# Designing a minibinder for a Nostocales response regulator

The target is a response regulator from Nostocales, possibly just one domain of it.

Target sequence: MNSLEIFNGLRLLVVDDNVDSLELITAIFETLNTQVMTATLAHNVLTMITEFQPHVLISDISMPDEDGYSLIRKIRAHKDPQVQKIPAIALTGIAYQTSLTQAIDAGFTTYLTKPFDPDNLITVVANLAQNTICNQLTPAS

Starting binder: SELEEEERAIREERRRLYEVYERMVEQREREGIDDPEYTRRLREVVERIVELTRRVLEIRRRLAQ

The two are predicted to dock like this:
């Protein structure tokens, strides 16, 4: 079921203040024909979500202007369900490691640590994208 | 199988490259490197990681058939 076809035209937003991290993640997903947009500062993200309408968000926790916990809380409080319910992966380094409970309580869908296995990140994004697309296409009864 | 062994070997090589990548990033952050040679070398490591990832995905596609 996890066909790589899910990535064709998939929109991914990646938020991380480290440009080297953004370069790696972008390079991985662009080989899958994923549309990748990046941000180095949290304060731009809500506007970018509204305009780009990403299917999946990847966000670092430790960022200089506003941390990932503050960012995801704003997203989950947003009035538009498409923004409010976006699947979100917390991706963070060992020095900024957080508990799964803390990340879930803030509103992240799941959490991965750096360094990550590219295959695992790809699989997690695909699974989250699949669930989002299926839920949007299922009519209310 | 031979494809499963090939995949395992590629993933091991990619893991080693990821370690090189991580050490380079840590060095840049620690030393404040802003050098075109660093950028070029980092890109080469990243491009290799990506190429190995493509090869893993192709092997997995073939195994799924």
């Amino acid at each position: 079921m996890n066909s790589l076809e899910i990535f064709n035209g998939l929109r991914l937003l990646v938020v991380d203040d480290n440009v080297d991290s953004l370069e790696l993640i972008t390079a991985i997903f662009e080989t899958l024909n994923t549309q990748v947009m990046t941000a180095t500062l949290a304060h731009n993200v809500l506007t970018m979500i509204t305009e780009f309408q990403p299917h999946v968000l990847i966000s670092d926790i430790s960022m200089p202007d506003e941390d990932g916990y503050s960012l995801i809380r704003k997203i989950r409080a947003h009035k538009d369900p498409q923004v409010q319910k976006i699947p979100a992966i917390a991706l963070t380094g060992i020095a900024y490691q957080t508990s799964l409970t803390q990340a879930i309580d803030a509103g992240f869908t799941t959490y991965l640590t750096k360094p990550f296995d590219p295959d695992n990140l790809i699989t997690v994004v695909a699974n989250l994208a699949q669930n989002t697309i299926c839920n949007q296409l299922t009519p209310a009864s | 199988s031979e494809l499963e062994e090939e995949e395992r070997a590629i993933r091991e090589e990619r893991r080693r490259l990821y370690e090189v990548y991580e050490r380079m990033v840590e060095q840049r952050e620690r030393e404040g490197i802003d050098d075109p040679e660093y950028t070029r070398r980092l890109r080469e490591v990243v491009e290799r990681i990506v190429e190995l990832t493509r090869r893993v995905l192709e092997i997995r596609r073939r195994l799924a058939q």

Every structure here is a computational prediction, and every outcome comes from scoring its interface rather than from measurement.

## Design 1

What does Arg28→Tyr do in the binder's first helix?

Result: It underperforms the starting design badly in silico. Arg28 forms a salt bridge with target Asp20, whereas the tyrosine version has no reliable pose. A bulky, neutral ring is probably a poor partner for that carboxylate.

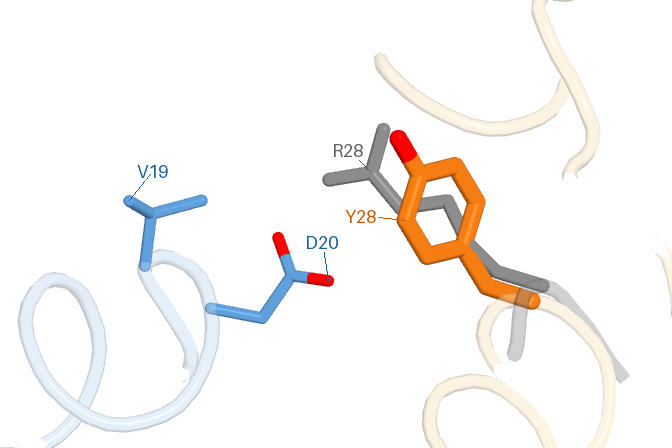
Arg28→Tyr near target Val19 and Asp20, with the old side chain gray, the new one orange and target residues blue. Each close-up shows one of several predicted models, with close polar atoms joined by dashes; the text goes by what most predictions agree on, which may be fewer bonds.

## Design 2

How does Glu29→Leu, one position along, fare?

Result: The score is essentially unchanged, so the starting design remains the incumbent. Glu29 hydrogen-bonds to target Asn18, which leucine only grazes. That bond appears dispensable.

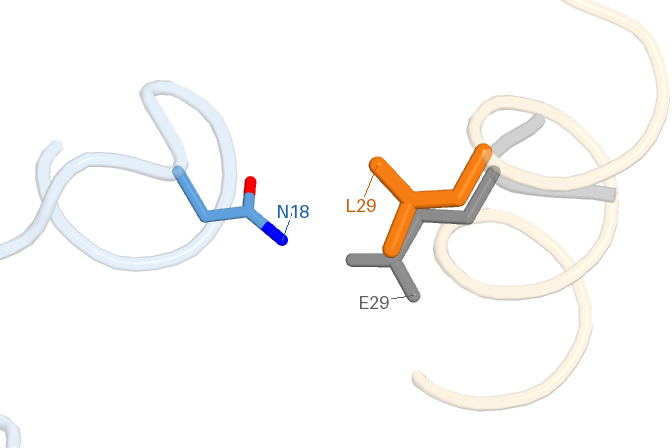
Glu29→Leu beside target Asn18.

## Design 3

What follows from Tyr21→Arg in the first helix plus Thr53→Met in the second?

Result: The pair is far inferior by the score. Tyr21 rests against target Asp20 and Leu24 and hydrogen-bonds to the backbone of Asp20 and Ser21, while binder Thr53 only brushes target Pro118, Asp119 and Ile122. After the swaps, no dependable pose emerges. Losing the ring is a plausible cause, but neither swap is tested alone.

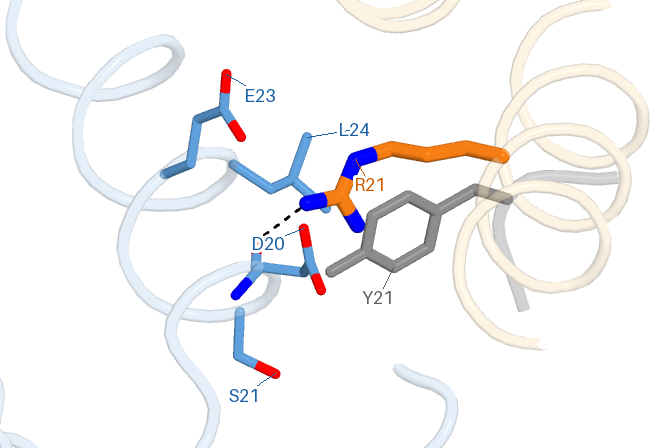
Tyr21→Arg near target Asp20, Ser21, Glu23 and Leu24.

## Design 4

How do Leu42→Phe and Val46→Met, both in the second helix, compare with the incumbent?

Result: Together they underperform in silico. Phe42 keeps leucine's contact with target Asp20, and Met46 adds target Glu23 to valine's contact with Leu24. However, binder Val25 and Tyr38 lose Asp20, and binder Tyr21 loses its bond to target Ser21. The extra bulk may displace these neighbours.

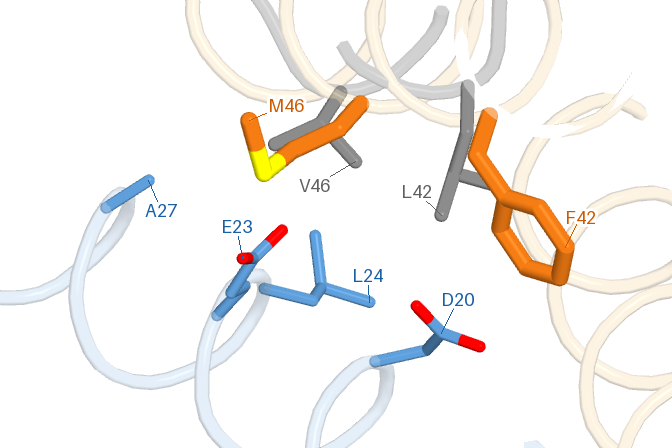
Leu42→Phe and Val46→Met near target Asp20, Glu23, Leu24 and Ala27.

## Design 5

What about Leu42→His on its own?

Result: This design is inferior by the score. Leucine simply lies against target Asp20, while histidine touches and hydrogen-bonds to both Asp20 and Glu23. The added contacts do not explain the decline, though both rings tried here appear in weaker designs by prediction.

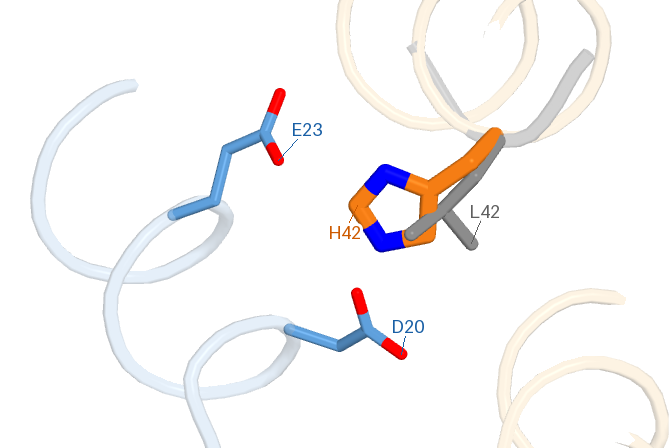
Leu42→His beside target Asp20 and Glu23.

## Design 6

What happens with Arg14→Tyr in the first helix and Leu57→Ile in the second?

Result: The incumbent outperforms this pair in silico. Tyr14 still meets target Pro118 but gives up arginine's salt bridges to Asp117 and Asp119. Ile57, like leucine, touches target Leu4. Elsewhere, binder Tyr38 loses its bond to target Asp20, and binder Glu29 approaches the like-charged target Asp17. The missing positive charge is a likely, though unisolated, cause.

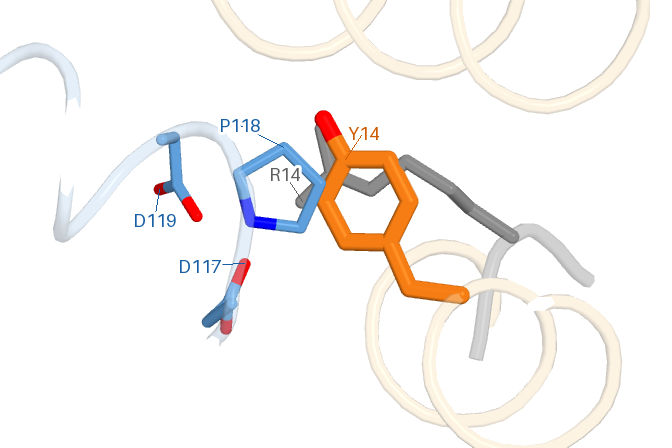
Arg14→Tyr near target Asp117, Pro118 and Asp119.

## Design 7

What is the effect of Arg61→Glu, near the end of the second helix?

Result: It outperforms the starting design in silico and becomes the incumbent. Arg61 has no stable target contact, and glutamate only skims target Asn2. So faint a contact explains little, although a negative charge might suit the nearby amino end of the target's first helix.

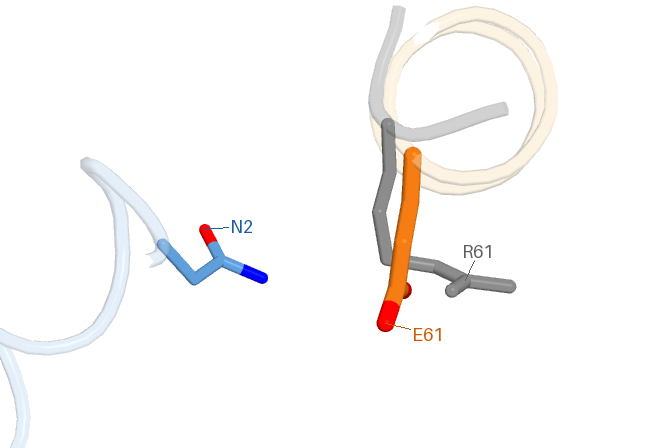
Arg61→Glu beside target Asn2.

## Design 8

How does Arg11→Lys, early in the first helix, compare?

Result: It ties with the incumbent, which stays. Arginine forms salt bridges to target Asp117 and Asp119, while lysine keeps only the latter. The second bridge seems to add little here.

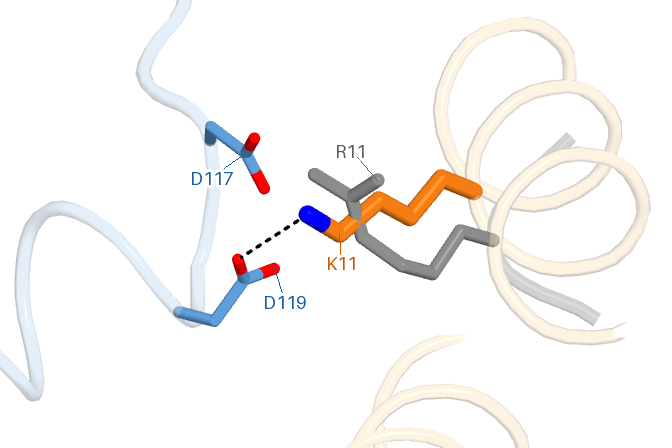
Arg11→Lys near target Asp117 and Asp119.

## Design 9

What does Tyr21→His do?

Result: The score holds level, and the swap is not kept. Histidine retains contact with target Leu24 but loses tyrosine's interactions with Asp20 and Ser21. Binder Arg11 and Arg14 also release target Asp117, and Arg14 leaves Pro118. A ring against Leu24 may matter more than tyrosine's hydrogen bonds.

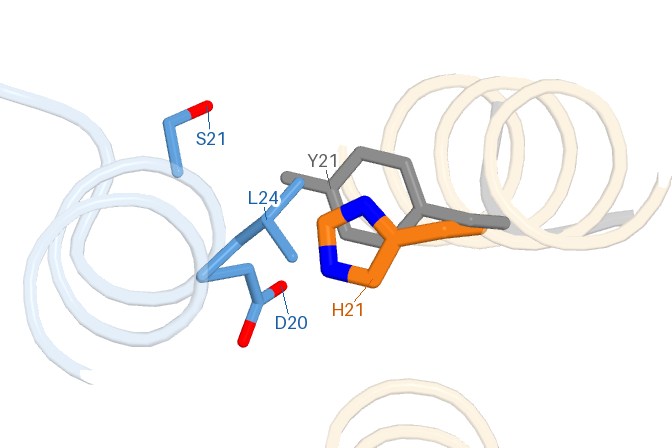
Tyr21→His near target Asp20, Ser21 and Leu24.

## Design 10

How do Arg43→Glu and Ile49→Phe fare in the second helix?

Result: In silico, the combination underperforms. Arg43's salt bridge to target Glu23 gives way to a glancing contact between two acids. Phe49 extends isoleucine's reach from target Leu24 to Ile28 and Pro118, but binder residues 21, 29 and 38 lose hydrogen bonds. Either charge reversal or crowding could be responsible.

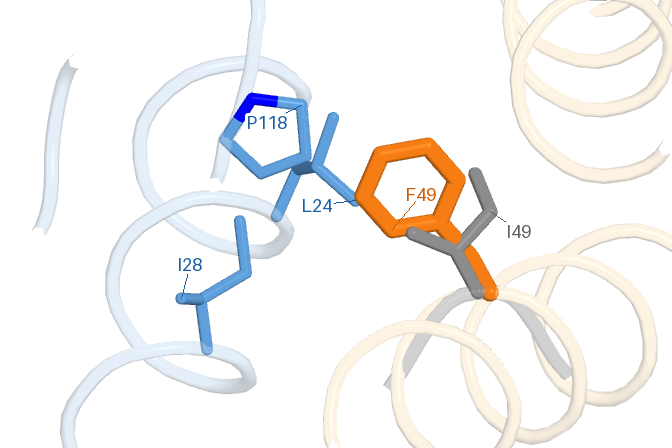
Ile49→Phe among target Leu24, Ile28 and Pro118.

## Design 11

What follows from Glu29→Asp, which shortens the side chain by one carbon?

Result: By the score, it is inferior. The hydrogen bond to target Asn18 disappears, and the new carboxylate sits near target Asp20, which loses contact with binder Tyr38 and Leu42. Since leucine also drops the Asn18 bond without penalty, repulsion is the likelier explanation.

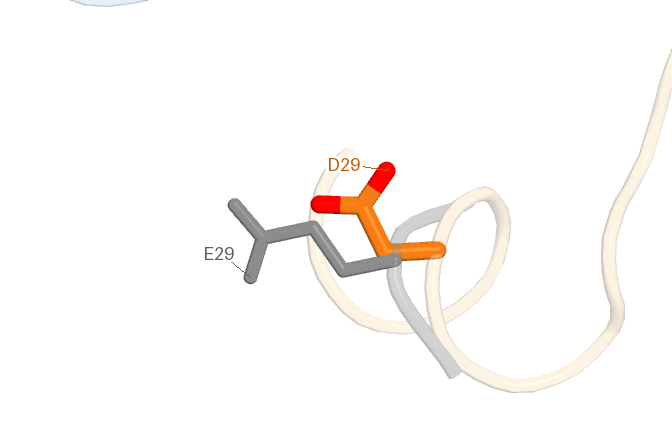
Glu29→Asp, with the old binder overlaid on the new pose and no target residue near enough to draw.

## Design 12

What do Tyr21→Phe and Arg54→Leu do together?

Result: The pair is superior by the score, and both swaps join Glu61 in the new incumbent. Phe21 stays against target Asp20 and Leu24 without tyrosine's backbone hydrogen bonds. Leu54 keeps arginine's contact with target Thr31, also without a hydrogen bond. Binder Tyr38 now leans on target Asp20, and binder Thr53 on target Pro118. Nonpolar packing may suit these sites, but the credit cannot be divided.

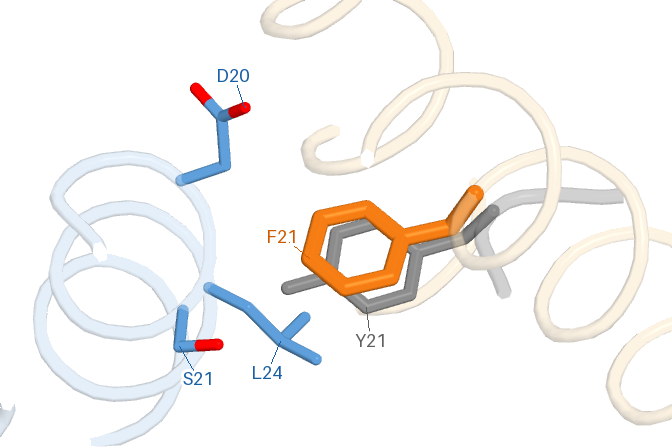
Tyr21→Phe near target Asp20, Ser21 and Leu24.

## Design 13

How does Val50→Ala, midway along the second helix, fare?

Result: Alanine outperforms valine in silico and is carried forward. It keeps target Ala27 and Ile28 but loses Thr31. Binder Tyr18, Val46 and Leu57 gain contacts with target Pro118, Ala27 and Leu32, respectively, while binder Arg11 loses both salt bridges and Thr53 leaves Pro118. The smaller side chain probably lets the helices settle closer to the target.

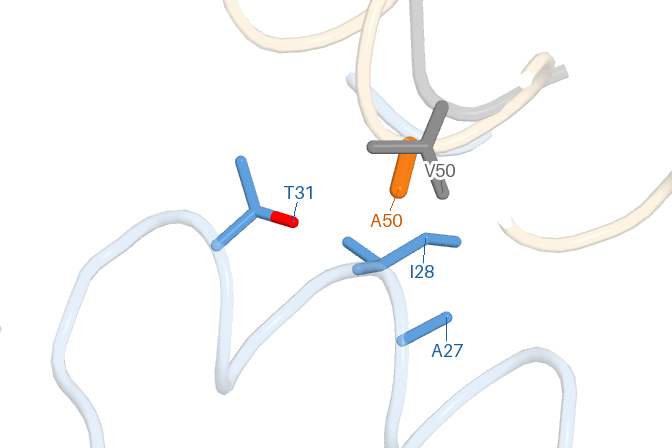
Val50→Ala facing target Ala27, Ile28 and Thr31.

## Design 14

What does Arg28→Lys do?

Result: The score shows no real difference, so the incumbent stands. Lysine preserves the salt bridge to target Asp20, though binder Tyr18 slips off target Pro118. Taken with the tyrosine swap, this suggests that position 28 needs a flexible, positive side chain.

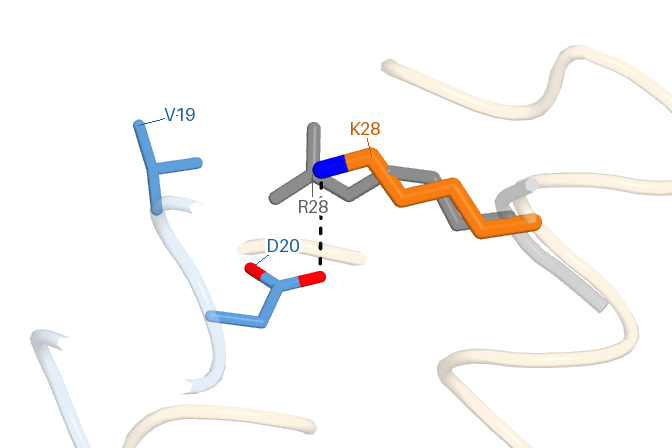
Arg28→Lys near target Val19 and Asp20.

## Design 15

What is the effect of Leu57→Thr?

Result: It matches the incumbent in silico without replacing it. Leucine touches target Leu4, Leu32 and Ile122, while the smaller, more polar threonine reaches only Leu4. Filling this hydrophobic patch completely seems unnecessary.

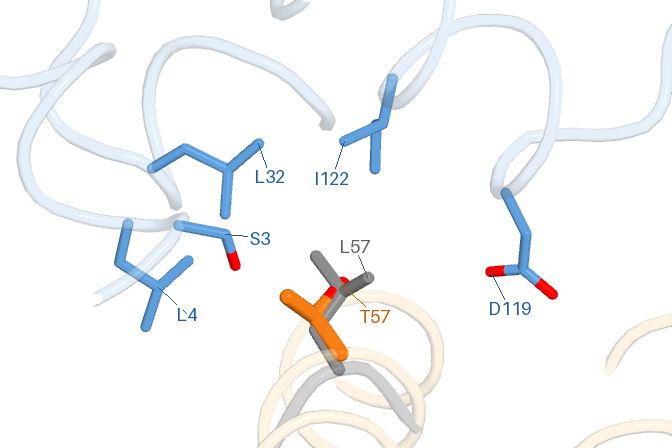
Leu57→Thr near target Leu4, Leu32 and Ile122.

## Design 16

What happens when Arg14→Gly removes a side chain altogether?

Result: The design underperforms in silico. Glycine loses arginine's salt bridges to target Asp117 and Asp119 and its contact with Pro118. Binder Arg11 takes over both bridges, but binder Tyr18 loses target Phe116 and Pro118, and binder Leu54 loses target Thr31. Arg14 apparently supplies positioning as well as charge, and glycine may also loosen the helix.

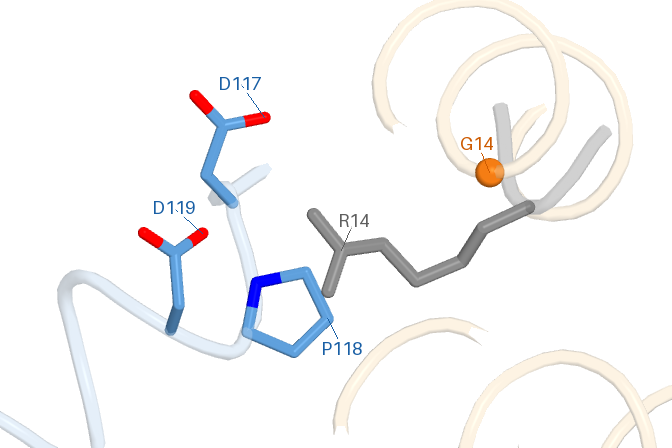
Arg14→Gly near target Asp117, Pro118 and Asp119.

## Design 17

How does the charge reversal Glu22→Lys fare in the first helix?

Result: The two designs are comparable by the score, and glutamate stays. Both side chains lie against target Pro115, although binder Tyr18 loses target Pro118. The contact probably relies on their hydrocarbon stems rather than their charges.

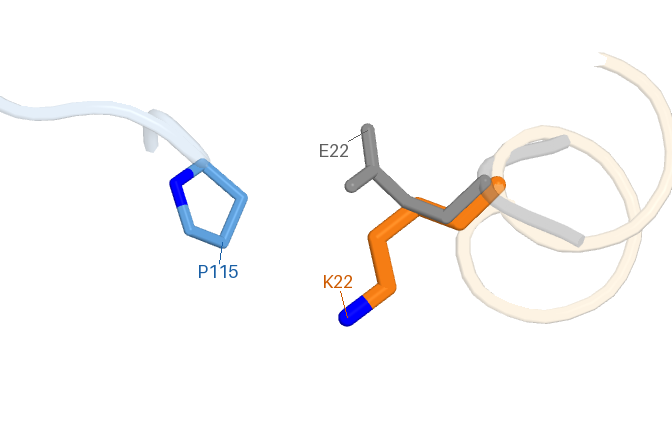
Glu22→Lys beside target Pro115.

## Design 18

What does Tyr18→Met do in the same helix?

Result: It draws level in silico, leaving the incumbent in place. Methionine keeps target Leu24 and Pro118 but gives up Pro115 and the hydrogen bond to Phe116's backbone. Hydrophobic coverage appears to be enough here.

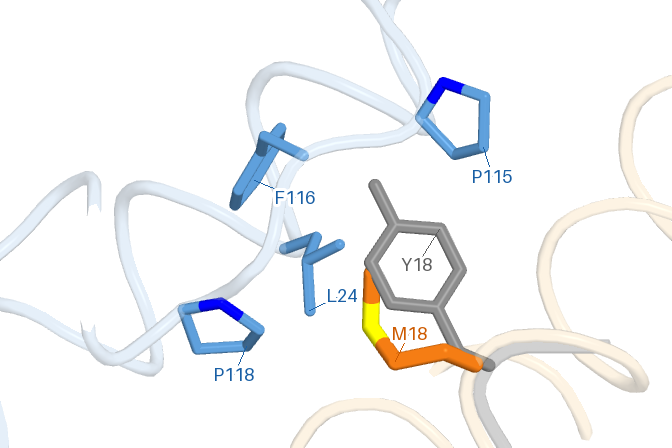
Tyr18→Met among target Leu24, Pro115, Phe116 and Pro118.

## Design 19

What follows from Phe21→Met together with Leu57→Met?

Result: This pair is far inferior by the score. Met21 keeps target Leu24 but loses Asp20, while Met57 trades target Leu32 for Asp119 and keeps Leu4 and Ile122. Binder Arg14 loses target Asp117, and binder Tyr18 loses target Pro115 and Phe116. Both designs lacking a ring at 21 fare very poorly, but each carries a second swap, so the cause remains uncertain.

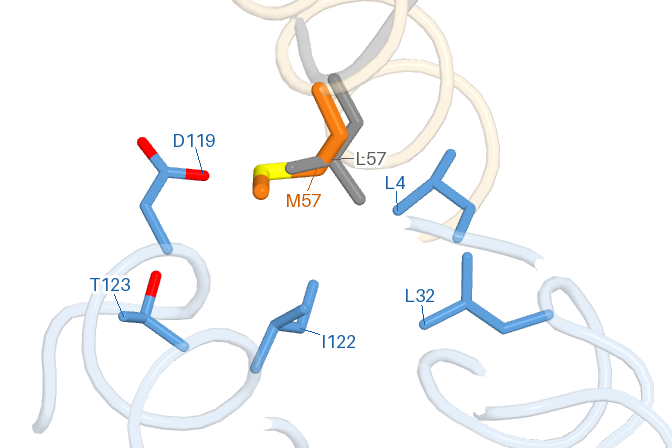
Leu57→Met near target Leu4, Leu32, Asp119 and Ile122.

## The best design

Design 13 is the best overall, carrying Tyr21→Phe, Val50→Ala, Arg54→Leu and Arg61→Glu. It far outperforms the starting binder in silico and has a confidently predicted interface, in which binder Glu61 hydrogen-bonds to target Ser3, including its backbone.

Final sequence: SELEEEERAIREERRRLYEVFERMVEQREREGIDDPEYTRRLREVVERIAELTLRVLEIRERLAQ

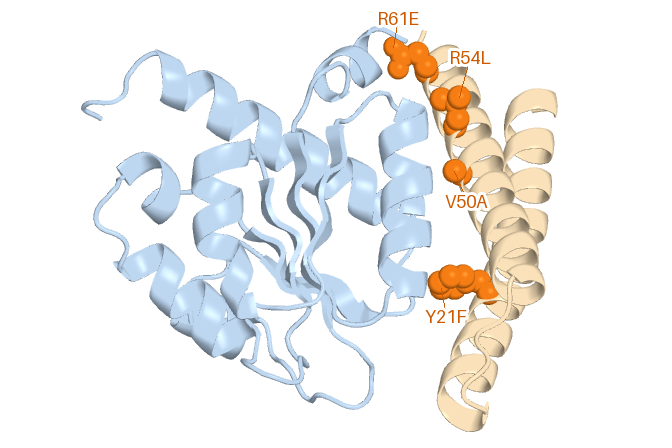
The final complex, with the target pale blue, the binder pale orange and the side chains that differ from the start as orange spheres.

## What this target wants

The predictions favor positive binder side chains facing the target's acids: arginine at 14 for Asp117 and Asp119, and arginine or lysine at 28 for Asp20. Binder Arg43 and Arg60 also bridge to target Glu23 and Asp119, though neither is tested alone.

Around target Leu24, they favor a ring at binder position 21 and a hydrophobic side chain at 18, with Val46 and Ile49 alongside. Further along the binder, they favor small alanine at 50 against target Ala27 and Ile28, leucine at 54 against Thr31 (tested only with Phe21), and glutamate at 61 near the target's amino terminus. Binder positions 11, 22 and 57 each tolerate a swap.

The predictions disfavor stripping the charge from binder position 14 or 28, placing aspartate at 29 near target Asp20, and replacing binder Leu42 with a ring. Enlarging binder Val46 or Ile49 and removing the ring at 21 also look risky, though that evidence comes only from paired swaps.